The target was a HIRAN domain from Ruminococcus.

Target sequence: MLNRSIICKVANNLRKGGYTLSQAFRMAWKLAKGKASVKVAGVTKERRQEAIEHLSRYNPETVSFILNRESDNQYDRNAIAVYASVGSGKAYKMGYISAAVACLLSGIIDNITTVNARLQAITGGIYADMVQGLRLSLSI

The starting design was a 67-residue minibinder with two helices joined by a loop.

Starting sequence: MKKNYPPTKKEKKIIKKTKKLLKINAKLIYEADDEGMKGEDPDLADEVADILWEIQDFLAEIIQLLE

Predicted starting complex, target first:
Amino acid sequence: MLNRSIICKVANNLRKGGYTLSQAFRMAWKLAKGKASVKVAGVTKERRQEAIEHLSRYNPETVSFILNRESDNQYDRNAIAVYASVGSGKAYKMGYISAAVACLLSGIIDNITTVNARLQAITGGIYADMVQGLRLSLSI
Amino acid sequence: MKKNYPPTKKEKKIIKKTKKLLKINAKLIYEADDEGMKGEDPDLADEVADILWEIQDFLAEIIQLLE
Repeated sequence: MLNRSIICKVANNLRKGGYTLSQAFRMAWKLAKGKASVKVAGVTKERRQEAIEHLSRYNPETVSFILNRESDNQYDRNAIAVYASVGSGKAYKMGYISAAVACLLSGIIDNITTVNARLQAITGGIYADMVQGLRLSLSI
Repeated sequence: MKKNYPPTKKEKKIIKKTKKLLKINAKLIYEADDEGMKGEDPDLADEVADILWEIQDFLAEIIQLLE
């Protein structure tokens, strides 16, 4: 369900951050339609590659994602962590929204509305030497 | 777009070299992730990682066309 008031608030927030009016509204509508696609950063750290492989074995409909603001992150005040879970299982940190995208989204999450994420694709894994990646569709 | 017949001797050599490049590229993706978290220029590290992900996809595509 599209909410024009929230779309306008999101676009205005992006414009204050340096986007042109046209760019701000294009991004706000992408988010409203659930068509903003991002790749999760940092997926090679810890046991995250094993976690991605684990997720790939389940029906995508059973895999849930949560975006968590880390306003106290010493490396990036805009940081947004990505967590995944299967069914009602324990959530595991999969990585982060990239710094450039997090810069755009942090103000929206902090001041306007939640940003939801859903699995778009798990990439890689065709050959043993490939790194597996995780793409998400973001929505407001 | 995959071939309907086994790779030639020359194509097998290309596959072998390309798989070796996949290993090297994967190591670089790991290194780019490390630099993104603690590097002096995290935006540059993100750009480098994006390129390495594209290279990985390209190398995999070459192998798939030849196998």

The site on the target consisted largely of two loops, one bearing G42 to K45 and the other Y127 to Q132, with the strand residue K39 and the helix at A99 nearby. All structures and binding effects here were computed, and experiments would be needed to confirm them. Each mutant was made from the working design, the best up to that point, and compared with it. Mutated positions always belong to the binder.

## Position 30

The first mutant changed Y to F at position 30, in helix 1, where the tyrosine lay against target T44 and V131. It was predicted to bind worse. Phenylalanine kept both contacts, so they did not explain the drop, though the hydroxyl may have suited a partly polar spot.

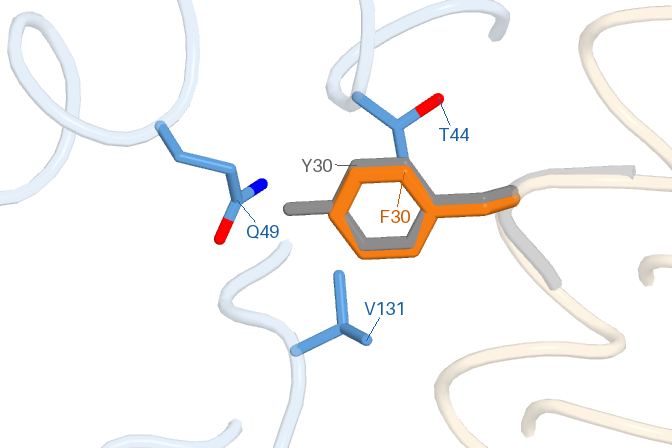
Y to F at position 30 near target T44, Q49 and V131, with the old side chain gray, the new one orange and target residues blue. Each close-up shows one of several predicted models, with close polar atoms joined by dashes; the description keeps to bonds found in a majority of the models.

## Positions 19 and 47

K to R at position 19 was paired with E to K at position 47. K19, in helix 1, grazed target D129, while E47, in helix 2, had no lasting contact. The calculation favored the pair, which became the working design. R19 formed a salt bridge with D129 and leaned on target Y127, while K47 stayed clear of the target. Either mutation could have been responsible, and the charge reversal may have acted at a distance.

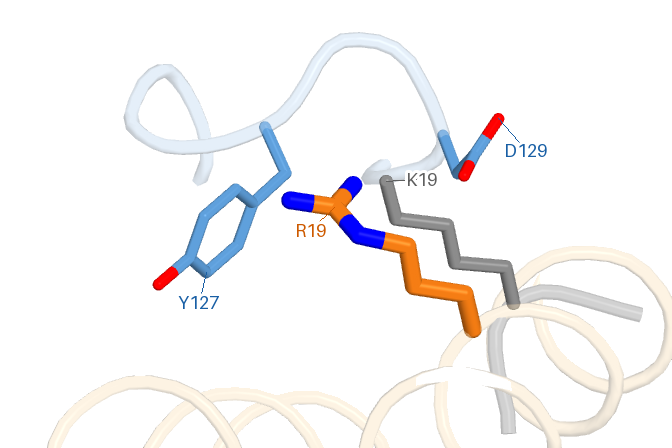
K to R at position 19, with target Y127 and D129.

## Positions 36 and 53

This mutant combined G to F at position 36 with W to E at position 53. The loop glycine had no regular partner, whereas W53, in helix 2, covered target K39, V43, V131, Q132 and G133. Predicted binding was worse. F36 reached target A41 and Y96, but E53 kept only K39, forming a salt bridge with it, as did binder D50. The new contacts may not have made up for the broad surface of the ring.

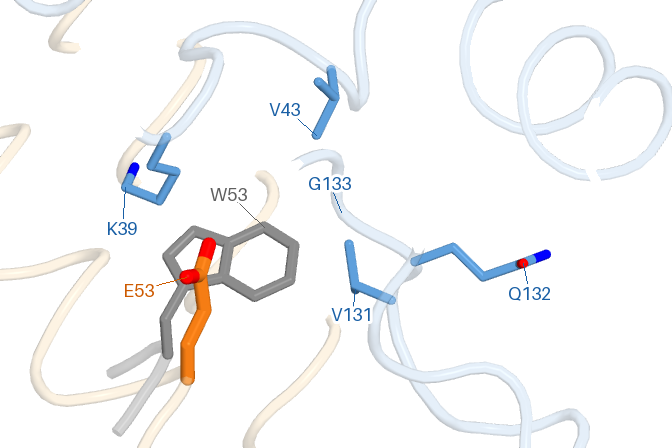
W to E at position 53, with target K39, V43, V131, Q132 and G133.

## Positions 22 and 29

Helix 1 received L to H at position 22 and I to L at position 29. L22 sat against target Y127, D129 and M130, and I29 against V131. The mutant was strongly disfavored by the calculation and could not be placed reliably on the target. A polar ring in a hydrophobic contact was a plausible cause, though the reshaped side chain at 29 could have contributed.

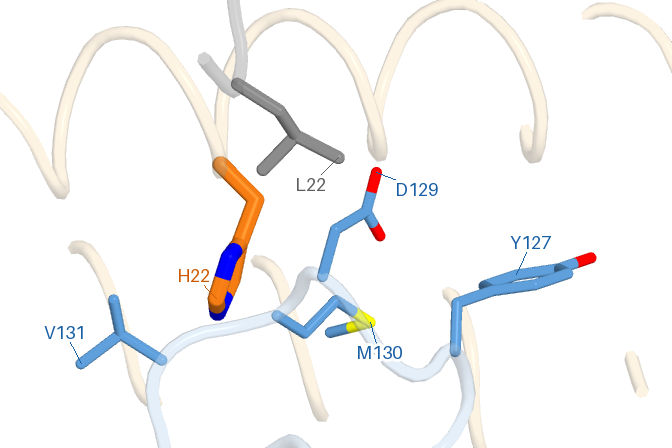
L to H at position 22, with target Y127, D129, M130 and V131.

## Position 46

D to R at position 46 reversed a charge in helix 2 that only brushed target S98, A99 and A100. Predicted binding hardly changed, and the working design was kept. Arginine found no stable partner, and binder D33 lost its hydrogen bond to the backbone of target T44. Position 46 apparently contributed little in this pose.

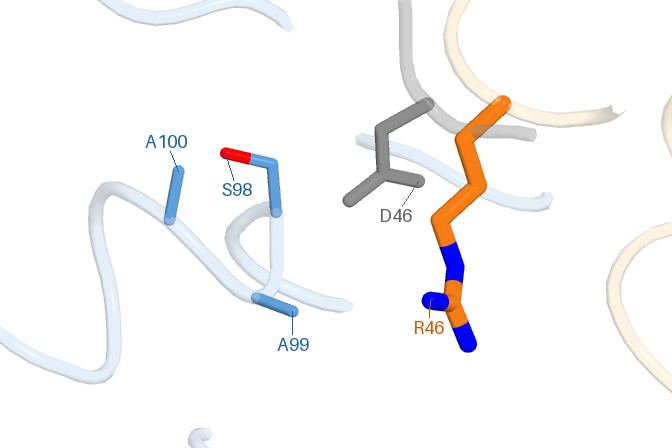
D to R at position 46, with target S98, A99 and A100.

## Position 60

A to W at position 60 enlarged a helix 2 residue that rested on target Y127 and M130. The mutant was predicted to bind far worse. Tryptophan touched the same two residues, but binder R19, I63 and Q64 all lost their packing against Y127. The large ring probably crowded a space that alanine had fitted closely.

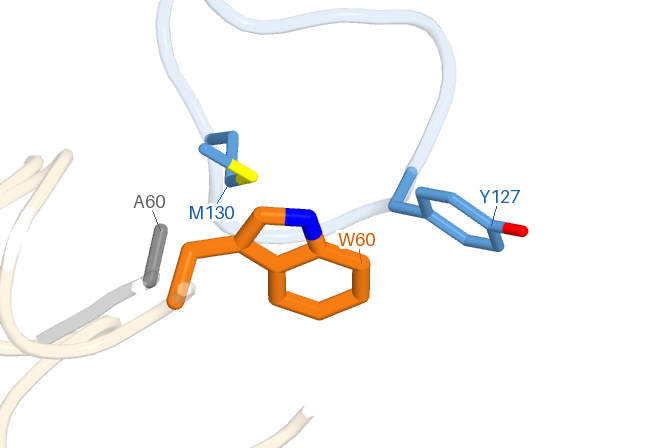
A to W at position 60, with target Y127 and M130.

## Positions 26 and 67

A to V at position 26 came with E to H at position 67. A26, in helix 1, lightly touched target D129 and V131, and the C-terminal E67 hydrogen-bonded to Y127. The calculation disfavored the pair by a wide margin. V26 packed against V131, but H67 left the target, and binder K23 and M37 lost their contacts with target D129 and K45. Crowding by valine, the missing hydrogen bond or both may have been the cause.

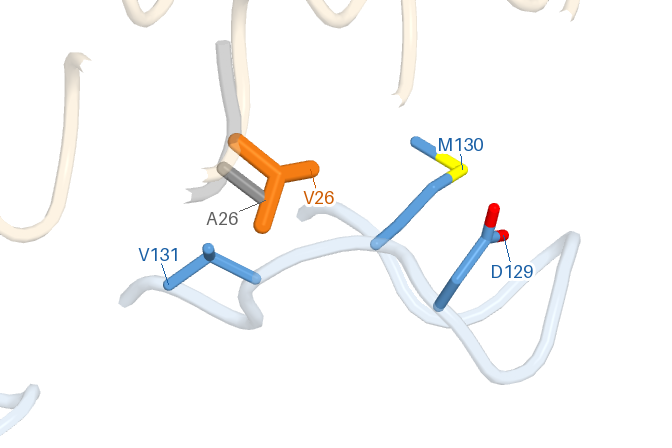
A to V at position 26, with target D129, M130 and V131.

## Position 19

R to T at position 19 replaced the arginine that met target Y127 and formed a salt bridge with D129. The mutant was predicted to bind about as well and was not carried forward. Threonine merely skimmed D129, so the salt bridge seemed dispensable and was a doubtful explanation for the earlier gain.

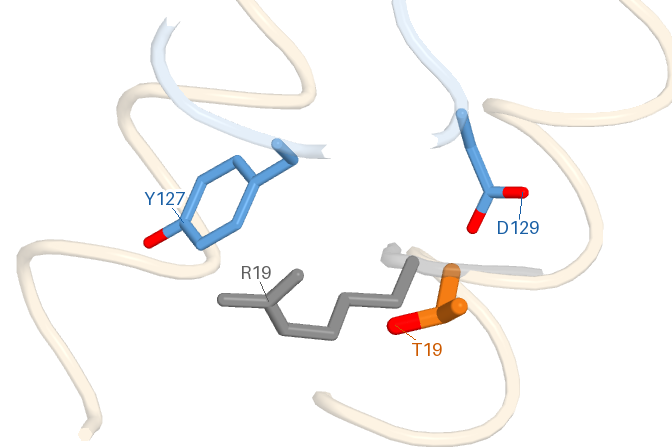
R to T at position 19, with target Y127 and D129.

## Positions 29 and 46

Here the mutations were I to Q at position 29 and D to W at position 46. I29 lay on target V131, and D46 at the fringe of S98 to A100. Modelled binding was much worse. Q29 still touched V131, W46 held no contact, and binder D33 lost its bond to the target T44 backbone. That bond had been lost harmlessly with R46, so a polar amide against valine was a likelier cause, although the tryptophan could not be excluded.

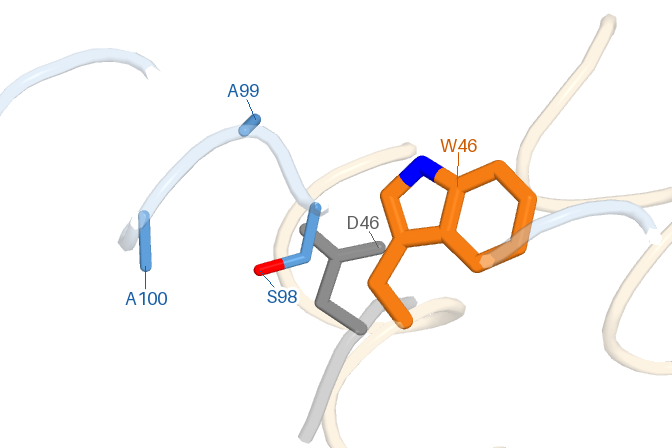
D to W at position 46, with target S98, A99 and A100.

## Position 22

L to W at position 22 altered only the leucine lying against target Y127, D129 and M130. This was heavily disfavored by the calculation, which found no dependable binding arrangement. Hydrophobicity alone was evidently not enough, and the indole was probably too large for the space.

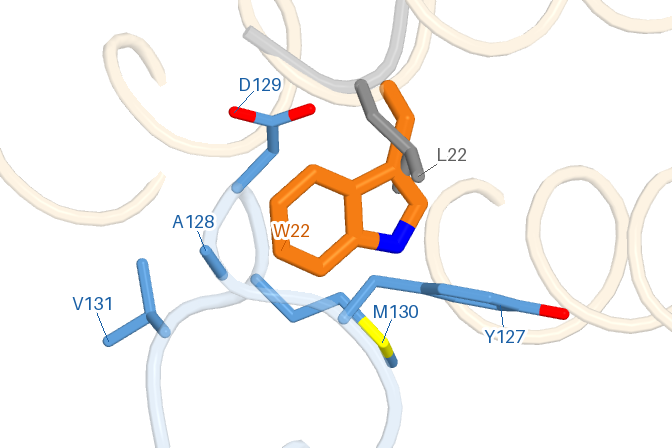
L to W at position 22, laid onto the earlier design's pose, with target Y127, A128, D129, M130 and V131.

## Position 33

D to V at position 33 affected the binder's loop, where aspartate packed against target G42 and T44 and hydrogen-bonded to T44, including its backbone. The mutant was predicted to bind far worse, and its placement was uncertain. Valine's side chain cannot accept hydrogen bonds, so a polar anchor on the target loop was probably lost.

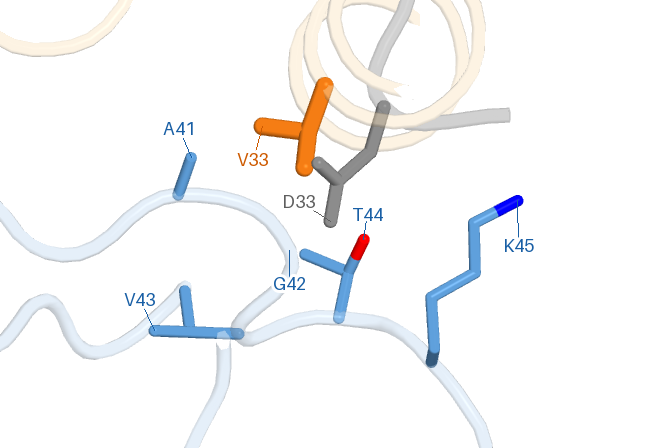
D to V at position 33, with target A41, G42, V43, T44 and K45.

## Positions 30 and 60

Y to K at position 30 was combined with A to F at position 60. Y30 touched target T44 and V131, and A60 touched Y127 and M130. Predicted binding fell sharply. K30 kept only T44, while F60 added target I126 but binder Q64 came away from Y127. This resembled the crowding seen with W60, though the lost ring at 30 may also have mattered.

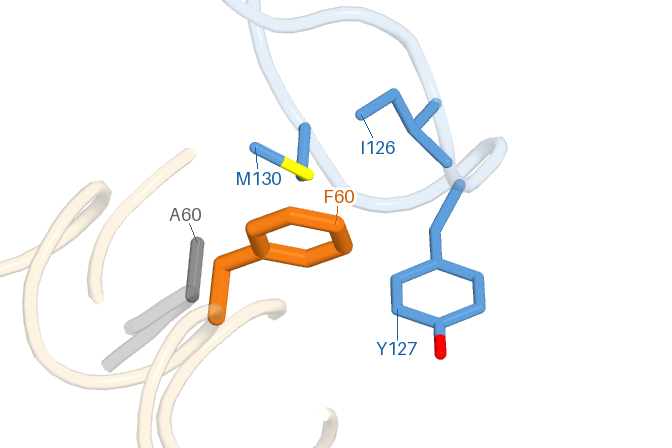
A to F at position 60, with target I126, Y127 and M130.

## Position 23

K to M at position 23 removed a helix 1 charge that lay against target D129. The calculation showed no real preference, and lysine was retained. Methionine made the same contact, suggesting that the length of the side chain mattered more than its charge.

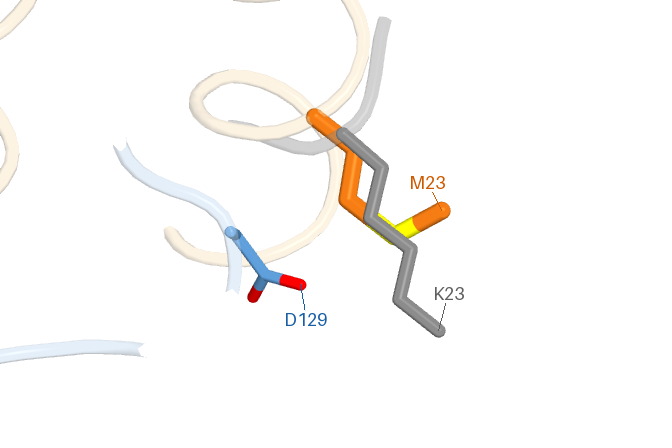
K to M at position 23, with target D129.

## Positions 37 and 53

M to E at position 37 accompanied W to E at position 53. M37, in the loop, rested on target K45, and W53 spanned K39, V43 and V131 to G133. The mutant was predicted to bind worse. E37 stayed on K45, while E53 again kept only K39, forming a salt bridge to it alongside binder D50. Two disfavored mutants now shared the loss of this ring, which made it the likely cause, though it was never tested alone.

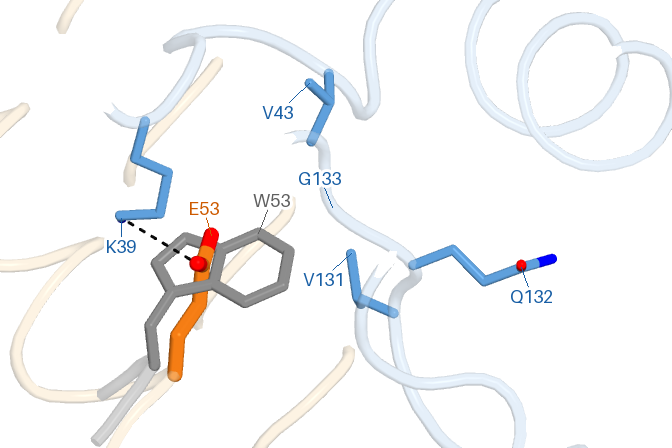
W to E at position 53, with target K39, V43, V131, Q132 and G133.

## Position 64

Q to D at position 64 changed a residue near the end of helix 2 that packed against target I126 and Y127. The calculation strongly disfavored it. D64 made only a hydrogen bond involving backbone with Y127, and binder E67 lost its own bond to that tyrosine. The shorter, charged side chain was probably a poor cover for these largely nonpolar residues.

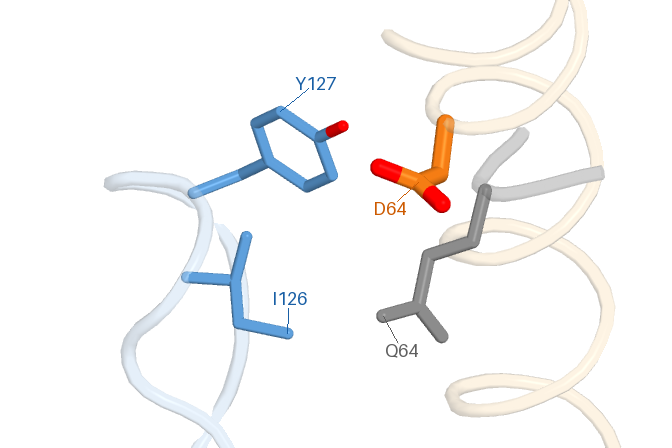
Q to D at position 64, with target I126 and Y127.

## Positions 43 and 53

Helix 2 received D to E at position 43 and W to Y at position 53. D43 had no persistent contact, and W53 lay across target K39, V43 and V131 to G133. This mutant was predicted to bind better and became the working design. E43 reached target A100, Y53 kept K39, V131 and G133, and binder M37 moved from target K45 to A41 and G42. Unlike glutamate, tyrosine preserved an aromatic face, which probably suited this patch, but the gain could not be assigned to either mutation.

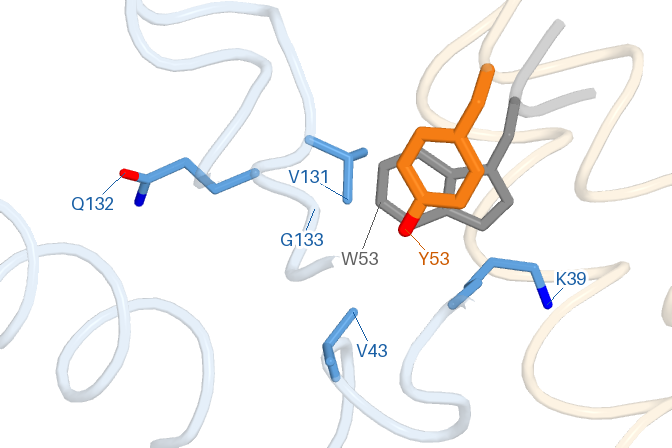
W to Y at position 53, with target K39, V43, V131, Q132 and G133.

## Position 38

K to P at position 38 replaced a loop residue that had no settled contact with the target. The mutant was favored by the calculation and carried forward. Proline nestled against target Y75, D76 and A99. Binder D33 gained contacts with target K45 and E35 reached G42, while D34 lost its salt bridge to K45. Proline restricts the backbone, so it may have shaped the loop while adding a nonpolar contact.

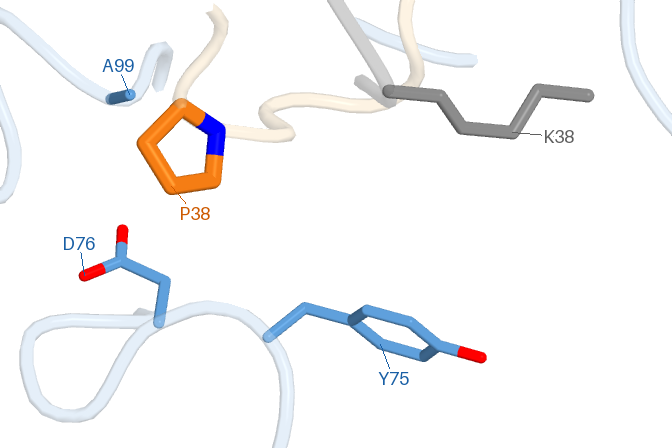
K to P at position 38, with the old binder laid onto the new pose beside target Y75, D76 and A99.

## Position 22

L to Q at position 22 put an amide in place of the leucine on target Y127 and M130. Predicted binding was far worse. Q22 held no contact and the binder shifted, with its R19 leaving Y127 and its K23 leaving D129, while its loop found new contacts. Together with the histidine and tryptophan mutants, this suggested a need for both leucine's size and its nonpolar character.

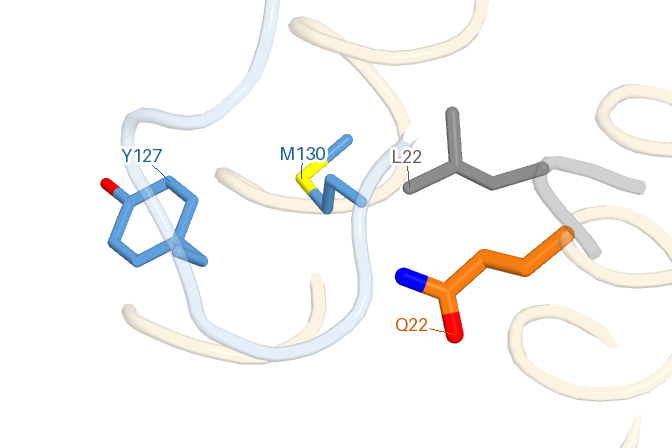
L to Q at position 22, with target Y127 and M130.

## The resulting design

The best design carried R19, P38, E43, K47 and Y53. It was predicted to bind far better than the start, with a confidently modelled interface.

Final sequence: MKKNYPPTKKEKKIIKKTRKLLKINAKLIYEADDEGMPGEDPELADKVADILYEIQDFLAEIIQLLE

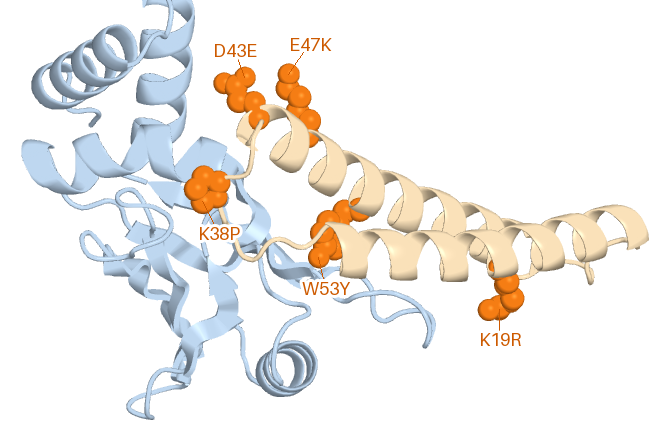
The whole final complex, with the target pale blue, the binder pale orange and side chains that differ from the start shown as orange spheres.

## What the target wanted

The predictions favored a close fit around target Y127 and M130, with leucine at binder position 22, a small residue at 60, and glutamine over aspartate at 64. Binder I63 and E67 also met Y127. Around target V131, they favored keeping I29, Y30 and an aromatic ring at 53, although the evidence for 29 and 53 came from paired mutations. In the binder's loop, they favored aspartate at 33 to hydrogen-bond with target G42 to K45, and proline at 38 against Y75, D76 and A99.

The calculation disfavored bulky rings at 22 and 60, polar residues at 22, valine at 33, and mutants that traded the ring at 53 for a salt bridge. Positive charge at 19 and 23 appeared optional. Position 46 tolerated arginine when tested, but D46 and D50 both formed salt bridges with target K39 in the final model, so that tolerance may not have carried over.